Stepwise edits to a minibinder against a phage head-tail adaptor

The target was a phage head-tail adaptor from Deinococcus, or possibly one domain of it.

Target sequence: MRLSPGMLTSTCQVLAQVKGPPDRLGQSVTTWQPQGQPVPCAAFPASERTLRRAGLLGVKVSKEVYLNGIDLNPARHRLVVDGVTYTVTDVQEWDGYTLAMVVSV

Starting binder sequence: SEEEVESYLDNALAYVRQVIRLKGPGAPEIQKARRILEAQKRQTLREYDAEIRRSRRGGLRRELREAKRRVSRKFDQAIERVGELVREARAQ

Modelled complex:
């Protein structure tokens, strides 16, 4: 299913994890830097089905974000949607789009 | 696929319920959501039609036609549900 362009009414800035150089204890400071340009997205409140499944798995989800053609890694990416920064808790790759399960930082 | 459609429709209805709760049943976002669902239905059914045309096996073609009918019904039910949610909210 391709997403109708009219559905993509929000914009999403992808942030990528960037590790700084290690300190003398071998520890690195992580920052989150913009990756690419903002892309169109659709951000929905998590459906009741999603909330029940997340509860069973002990995972928090508040929104589901639909994106075209974006590869996301929960460990390496965060999303900024409508001024709010989200941690990605799960990613589903569908035919022609990505569905990200997210919760606010 | 039919799973993608179900997931999308669940999210769209969750959005409509949220808009009704926060802004009321008369909010313009609700009619916009209905129009978007109708456009998405048309696009999704066109994709099924294209897949049916590319199918060279009668068994697969029949399965695709049946899936198309199920998807069409799912969209229609969701669009009707939007109307029901609005009517229920106005009745309170």
């Amino acid at each position: 299913m391709r997403l109708s362009p009219g559905m993509l009414t929000s914009t999403c800035q992808v942030l990528a994890q960037v590790k700084g150089p290690p300190d003398r204890l071998g520890q690195s400071v992580t920052t989150w830097q913009p990756q690419g340009q903002p892309v169109p997205c659709a951000a929905f409140p998590a459906s009741e089905r999603t909330l029940r499944r997340a509860g069973l798995l002990g995972v928090k989800v508040s929104k589901e974000v639909y994106l075209n053609g974006i590869d996301l890694n929960p460990a390496r990416h965060r999303l900024v949607v409508d001024g709010v920064t989200y941690t990605v808790t799960d990613v589903q790759e569908w035919d022609g789009y990505t569905l990200a399960m997210v919760v606010s930082v | 696929s039919e799973e993608e459609v179900e997931s999308y429709l669940d999210n769209a209805l969750a959005y409509v319920r949220q808009v009704i709760r926060l802004k009321g049943p008369g909010a313009p976002e609700i009619q916009k959501a209905r129009r978007i669902l109708e456009a998405q239905k048309r696009q999704t059914l066109r994709e099924y039609d294209a897949e049916i045309r590319r199918s060279r096996r009668g068994g697969l073609r029949r399965e695709l036609r049946e899936a198309k009918r199920r998807v069409s019904r799912k969209f229609d039910q969701a669009i009707e549900r939007v109307g029901e949610l609005v009517r229920e909210a106005r009745a309170q």

All structures and binding effects described here were computed, not measured.

The first round applied V5M to the starting design, which served as the initial reference, and the edit was predicted to impair binding severely. V5, on the binder's first helix, only grazed target M1, and with methionine there the complex could not be modelled reliably. So light a contact did not explain the loss. The edit was dropped.

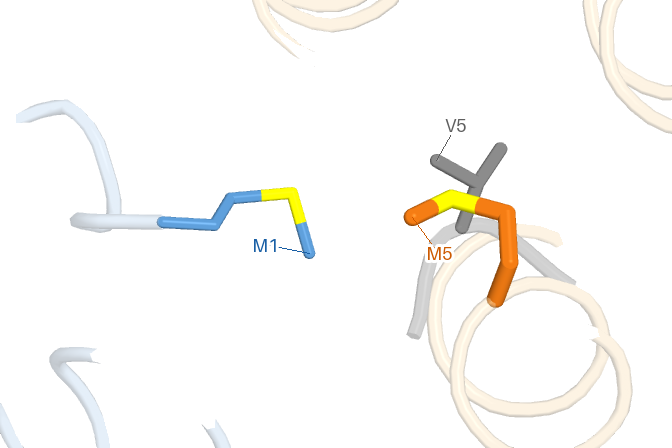
Binder edit V5M beside target M1, with the old side chain in gray, the new one in orange and the target in blue. Here and below, any dashes link polar atoms that lie close in one sampled model; the discussion ignores those that don't recur across predictions.

Q40R, on the second helix, was computed to be strongly unfavorable. The glutamine had hydrogen-bonded to the backbone of target R2 and S4 and rested against L3, whereas the arginine variant had no dependable placement. A longer, charged side chain probably could not reproduce those backbone bonds, particularly beside a target arginine. Q40 stayed.

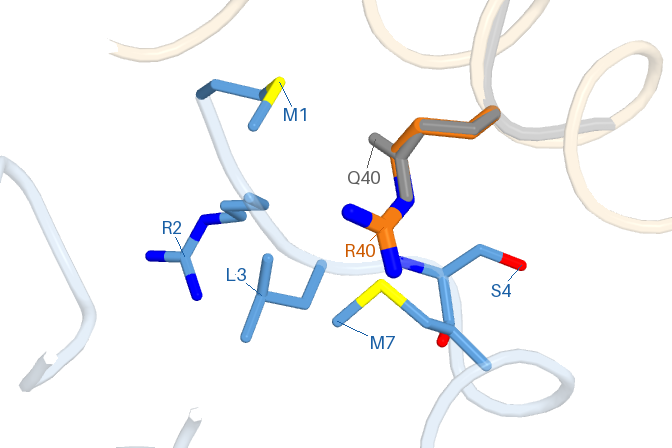
Q40R laid onto the earlier design's pose, with target M1, R2, L3, S4 and M7.

The next round combined Y8M on the first helix with Q43M on the second, and the pair was predicted to improve binding. Binder M8 kept the tyrosine's contacts with target M1 and M7 and added Y66. Binder M43 lay along target R2, L3 and S4, where glutamine had merely brushed R2, and binder Q40 gained contact with target M7. Broader packing by flexible, nonpolar side chains may have helped, though neither edit could be credited alone. Both entered the reference.

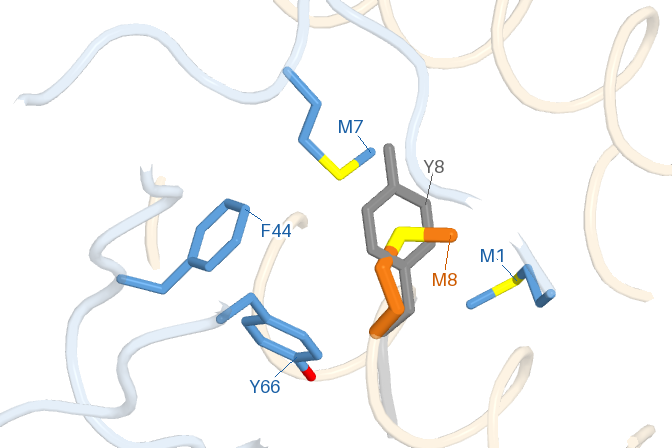
Y8M with target M1, M7, F44 and Y66.

Y15F, on the first helix, was predicted to be neutral. The tyrosine had touched target P45, and phenylalanine touched both F44 and P45, suggesting that the hydroxyl contributed little in this pose. The reference kept tyrosine.

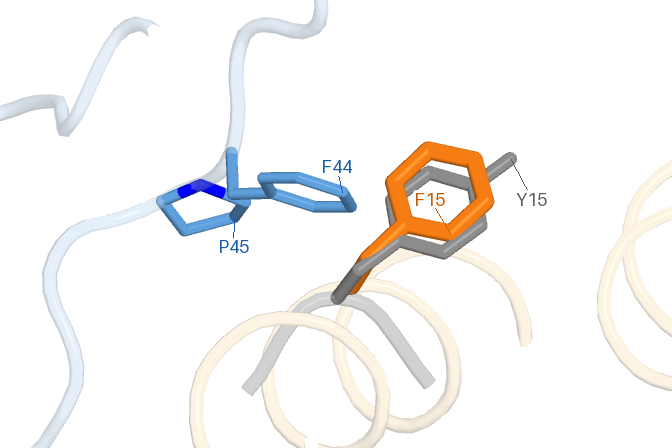
Y15F with target F44 and P45.

N11Y, in the middle of the first helix, was computed to be highly unfavorable. The asparagine had sat against target F44 and hydrogen-bonded to E64 and Y66. Tyrosine gave up those bonds, reached among target L3, M7, L8, A42, F44 and Y66, and hydrogen-bonded to the backbone of M7. The binder shifted, making some new contacts while its M8, Q18 and I36 lost theirs with target M7, P45 and G6, respectively. One backbone bond may not have repaid the cost of fitting a hydroxyl into largely nonpolar surroundings. The edit was not kept.

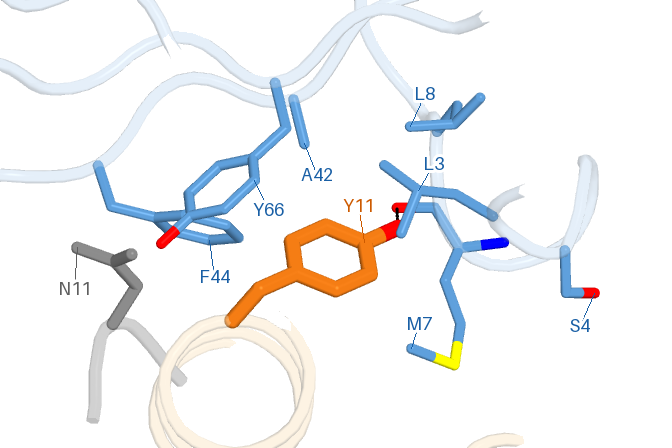
N11Y with target L3, S4, M7, L8, A42, F44 and Y66.

N11F, at the same position, was computed to be highly favorable. Phenylalanine also surrendered the hydrogen bonds to target E64 and Y66, and settled among L3, M7, L8, F44 and Y66. The pose shifted, with binder E4 gaining contact with target M1 and a backbone hydrogen bond to Y97, and binder S7 meeting target W94. Binder E6 lost a salt bridge to target R49, and binder Q18 left target P45. Since tyrosine had reached much the same residues, the contrast suggested that this hydrophobic pocket suited a ring without a polar tip. N11F joined the reference.

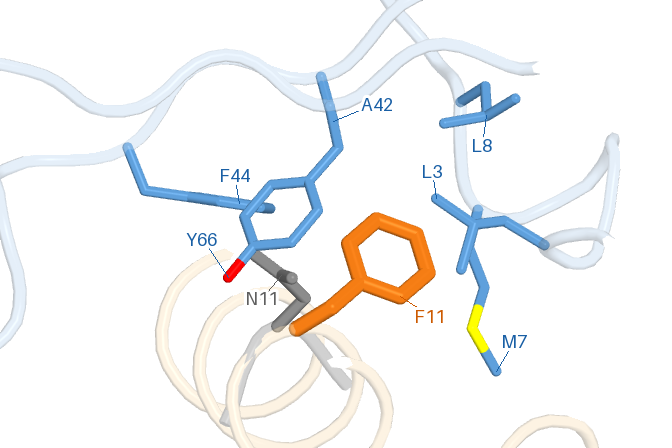
N11F with target L3, M7, L8, A42, F44 and Y66, the old binder laid onto the new pose.

Y15I was predicted to be severely deleterious. In the shifted reference, binder Y15 leaned on target M7, but the isoleucine variant could not be placed with confidence. A shorter, β-branched side chain was perhaps a poor substitute for a flat ring against methionine. The reference was unchanged.

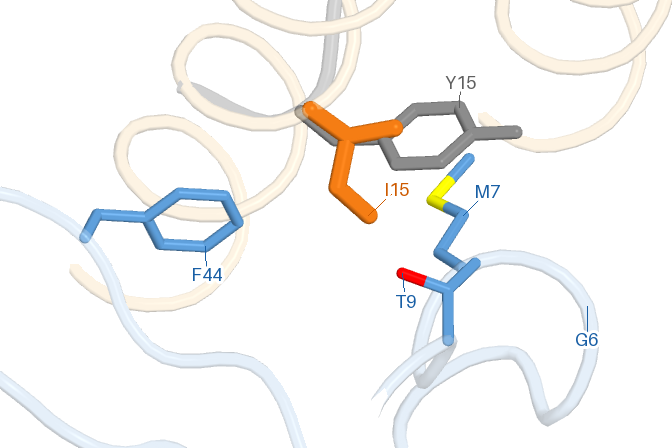
Y15I laid onto the earlier design's pose, with target G6, M7, T9 and F44.

The following round tried Y15T, which was likewise predicted to impair binding greatly and was discarded. Threonine still touched target M7, so contact alone was evidently insufficient. Together with the isoleucine result and the earlier tolerance of phenylalanine, this pointed to a need for a broad aromatic surface.

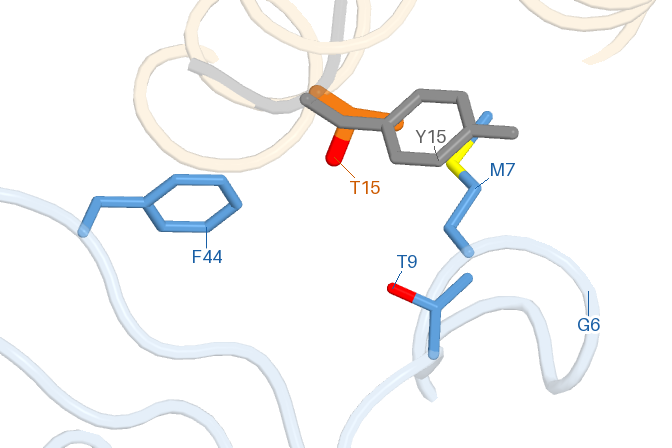
Y15T with target G6, M7, T9 and F44.

E6Q, on the first helix, left predicted binding about the same. The glutamate had only skimmed target R49 in this reference, while glutamine lay against it. The negative charge appeared dispensable, but the edit offered no advantage and was not adopted.

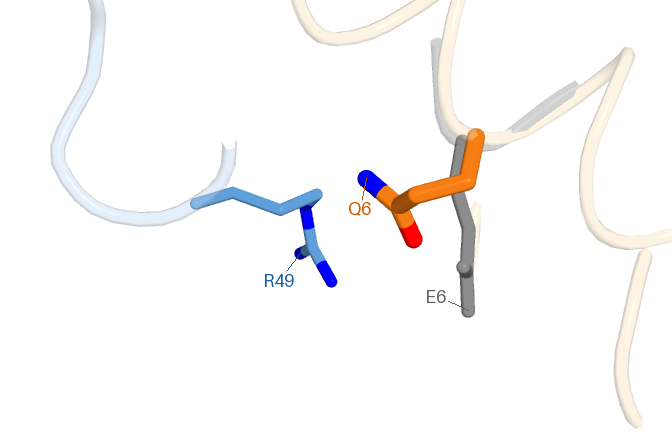
E6Q with target R49.

V5M was then paired with A33T on the second helix, and the combination was computed to be unfavorable. Binder T33 pressed on target M7, which alanine had scarcely reached, while M5 found no lasting partner. Binder E6 regained its salt bridge to target R49, but binder E4 lost its packing and hydrogen bond with target M1, and binder I36 lost target S4. The first round cast suspicion on V5M, although A33T was never tested alone. Neither was retained.

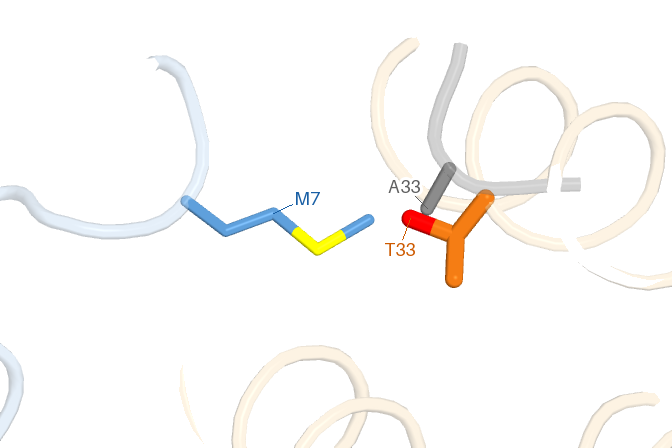
A33T with target M7.

E3Y, near the start of the first helix, was predicted to be neutral. Tyrosine preserved the packing against target W94 but lost the glutamate's hydrogen bond to Q92, while binder E6 formed a salt bridge with target R49. These changes were presumably minor or offset one another. E3 remained.

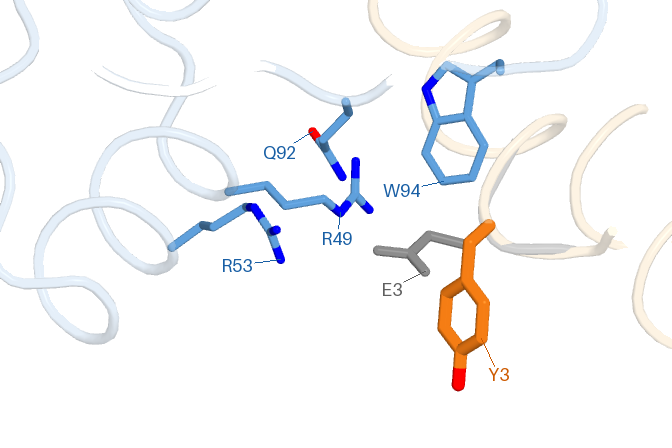
E3Y with target R49, R53, Q92 and W94.

Two first-helix edits, S7R and A14S, were together predicted to be strongly deleterious. Binder S7 had hydrogen-bonded to target W94 and Y97. Arginine bonded to target Y66 instead and spread over Y66, W94, Y97 and L99, bringing its positive charge near R49. Binder S14 kept the alanine's contact with target F44. Elsewhere, binder Q18 gained a bond to the backbone of target A43, but binder E4 lost its bonds with target M1 and Y97. Repulsion and disrupted hydrogen bonds were plausible causes, though the two edits were not separated. Both were rejected.

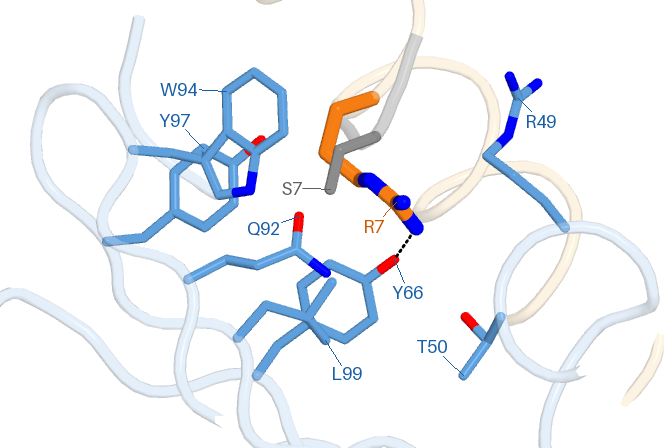
S7R with target R49, T50, Y66, Q92, W94, Y97 and L99.

A14W was computed to be very unfavorable. The alanine's methyl group had fitted against target F44, and tryptophan yielded no credible bound arrangement. There was probably too little room for an indole ring, and the reference kept alanine.

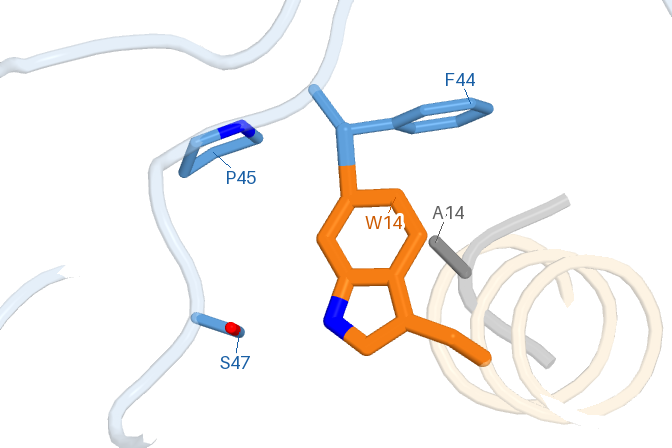
A14W with target F44, P45 and S47.

F11W was predicted to impair binding sharply. Phenylalanine had nestled among target L3, M7, L8, F44 and Y66, whereas the position of the tryptophan variant was uncertain. The larger ring may have exceeded the pocket's capacity. The edit was set aside.

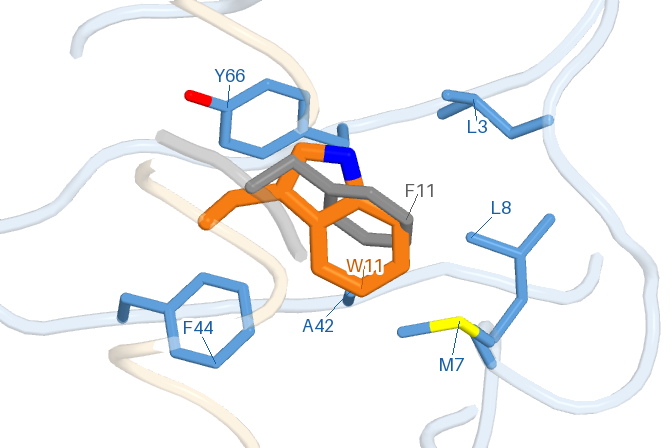
F11W with target L3, M7, L8, A42, F44 and Y66.

With E6W, computed binding was essentially unchanged. Tryptophan lay against target R49, which glutamate had only brushed, and binder E4 lost its bond to the backbone of target D95. Tolerance of both glutamine and tryptophan suggested a roomy position at the rim of the interface. The reference retained E6.

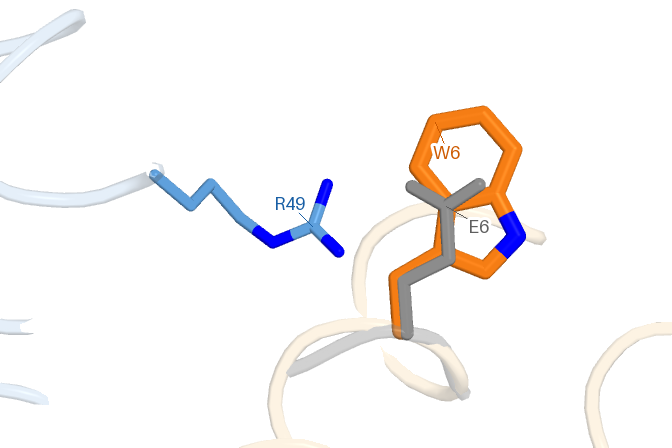
E6W with target R49.

F11V was computed to be heavily unfavorable. No trustworthy complex emerged once valine replaced the ring, probably because it was too short to span the pocket from target L3, M7 and L8 to F44 and Y66. Hydrophobicity without the matching size seemed inadequate, and F11 stayed.

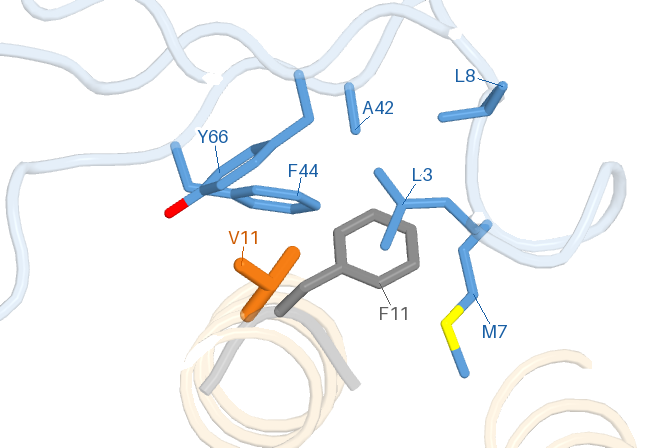
F11V with target L3, M7, L8, A42, F44 and Y66.

M8Y, which restored the starting residue, was predicted to be beneficial. Both residues contacted target M1, L3 and Y97 and made a backbone hydrogen bond to Y97, so the contacts did not explain the gain. A rigid ring may have filled the space better in the pose adopted after N11F. The edit was carried into the reference, a reminder that one half of a favorable pair can be worth retesting.

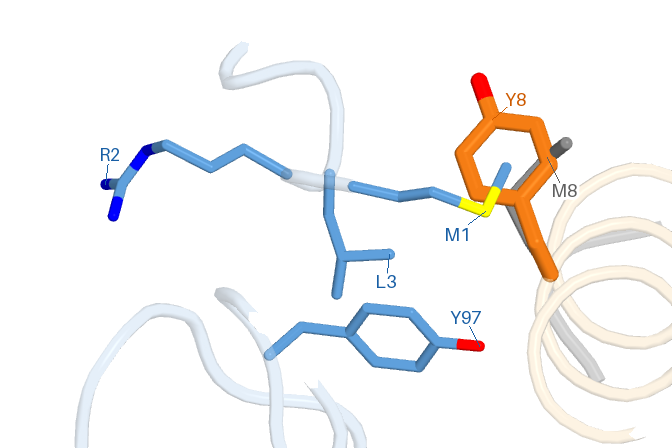
M8Y with target M1, R2, L3 and Y97.

E3H was predicted to be neutral and was not taken up. Histidine rested on target W94 as glutamate and tyrosine had, implying that this contact demanded no particular charge.

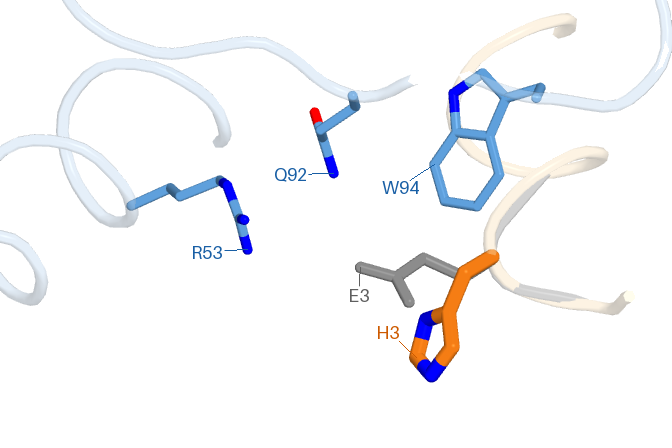
E3H with target R53, Q92 and W94.

S1W, in the loop at the binder's N terminus, was predicted to impair binding. Serine had lightly touched target W94, but tryptophan made no stable contact, and binder E4 lost its bond to the backbone of target D95. The added bulk may have disturbed its neighbors without finding a partner. The edit was dropped.

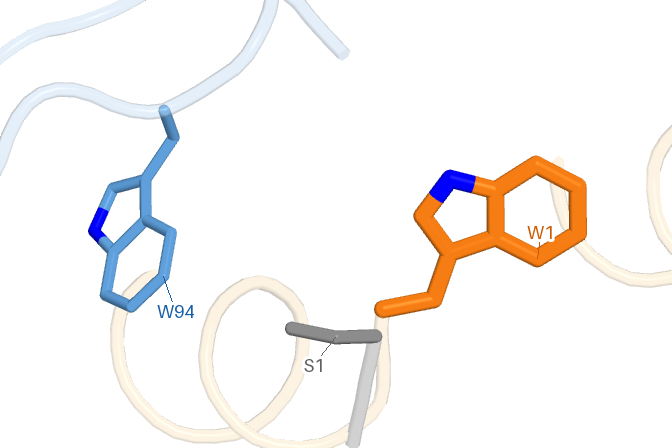
S1W with target W94.

The best design overall was the reference produced by M8Y, which differed from the start only by N11F and Q43M. It was predicted to bind far better than the starting design, and its interface was modelled with confidence.

Final binder sequence: SEEEVESYLDFALAYVRQVIRLKGPGAPEIQKARRILEAQKRMTLREYDAEIRRSRRGGLRRELREAKRRVSRKFDQAIERVGELVREARAQ

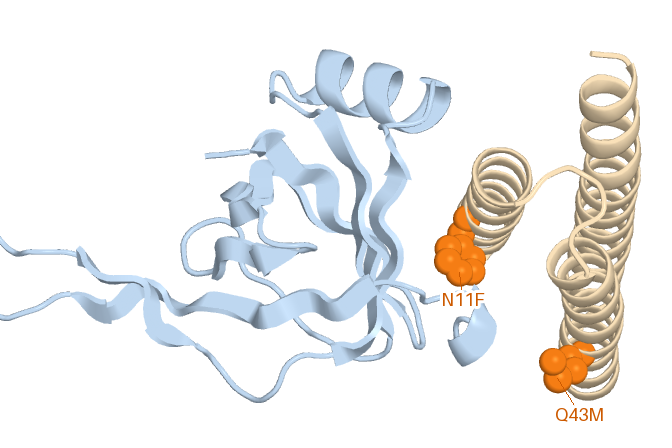
The whole final complex, with the target in pale blue, the binder in pale orange and the side chains changed by N11F and Q43M as orange spheres.

Above all, the predictions favored phenylalanine at binder position 11, in the pocket formed by target L3, M7, L8, F44 and Y66. Asparagine, tyrosine, tryptophan and valine all fared much worse. Around it they favored tyrosine at position 8 against target M1, L3 and Y97, a small residue at 14 against target F44, and an aromatic ring at 15 against target M7. Polar contacts bordered this core: binder E4 bonded to the backbone of target M1 and D95, binder S7 to target W94 and Y97, and binder E6 and D10 paired with target R49. On the second helix, I36 lay against target S4 and M7, and Q40 against target M1. Binder M43 was retained, although its own contribution was never isolated.

Binder positions 3 and 6 accepted varied side chains without predicted gain. The predictions argued against β-branched residues at 15, tryptophan at 1 or 14, methionine at 5, arginine at 40 and, less certainly, arginine at 7 near target R49.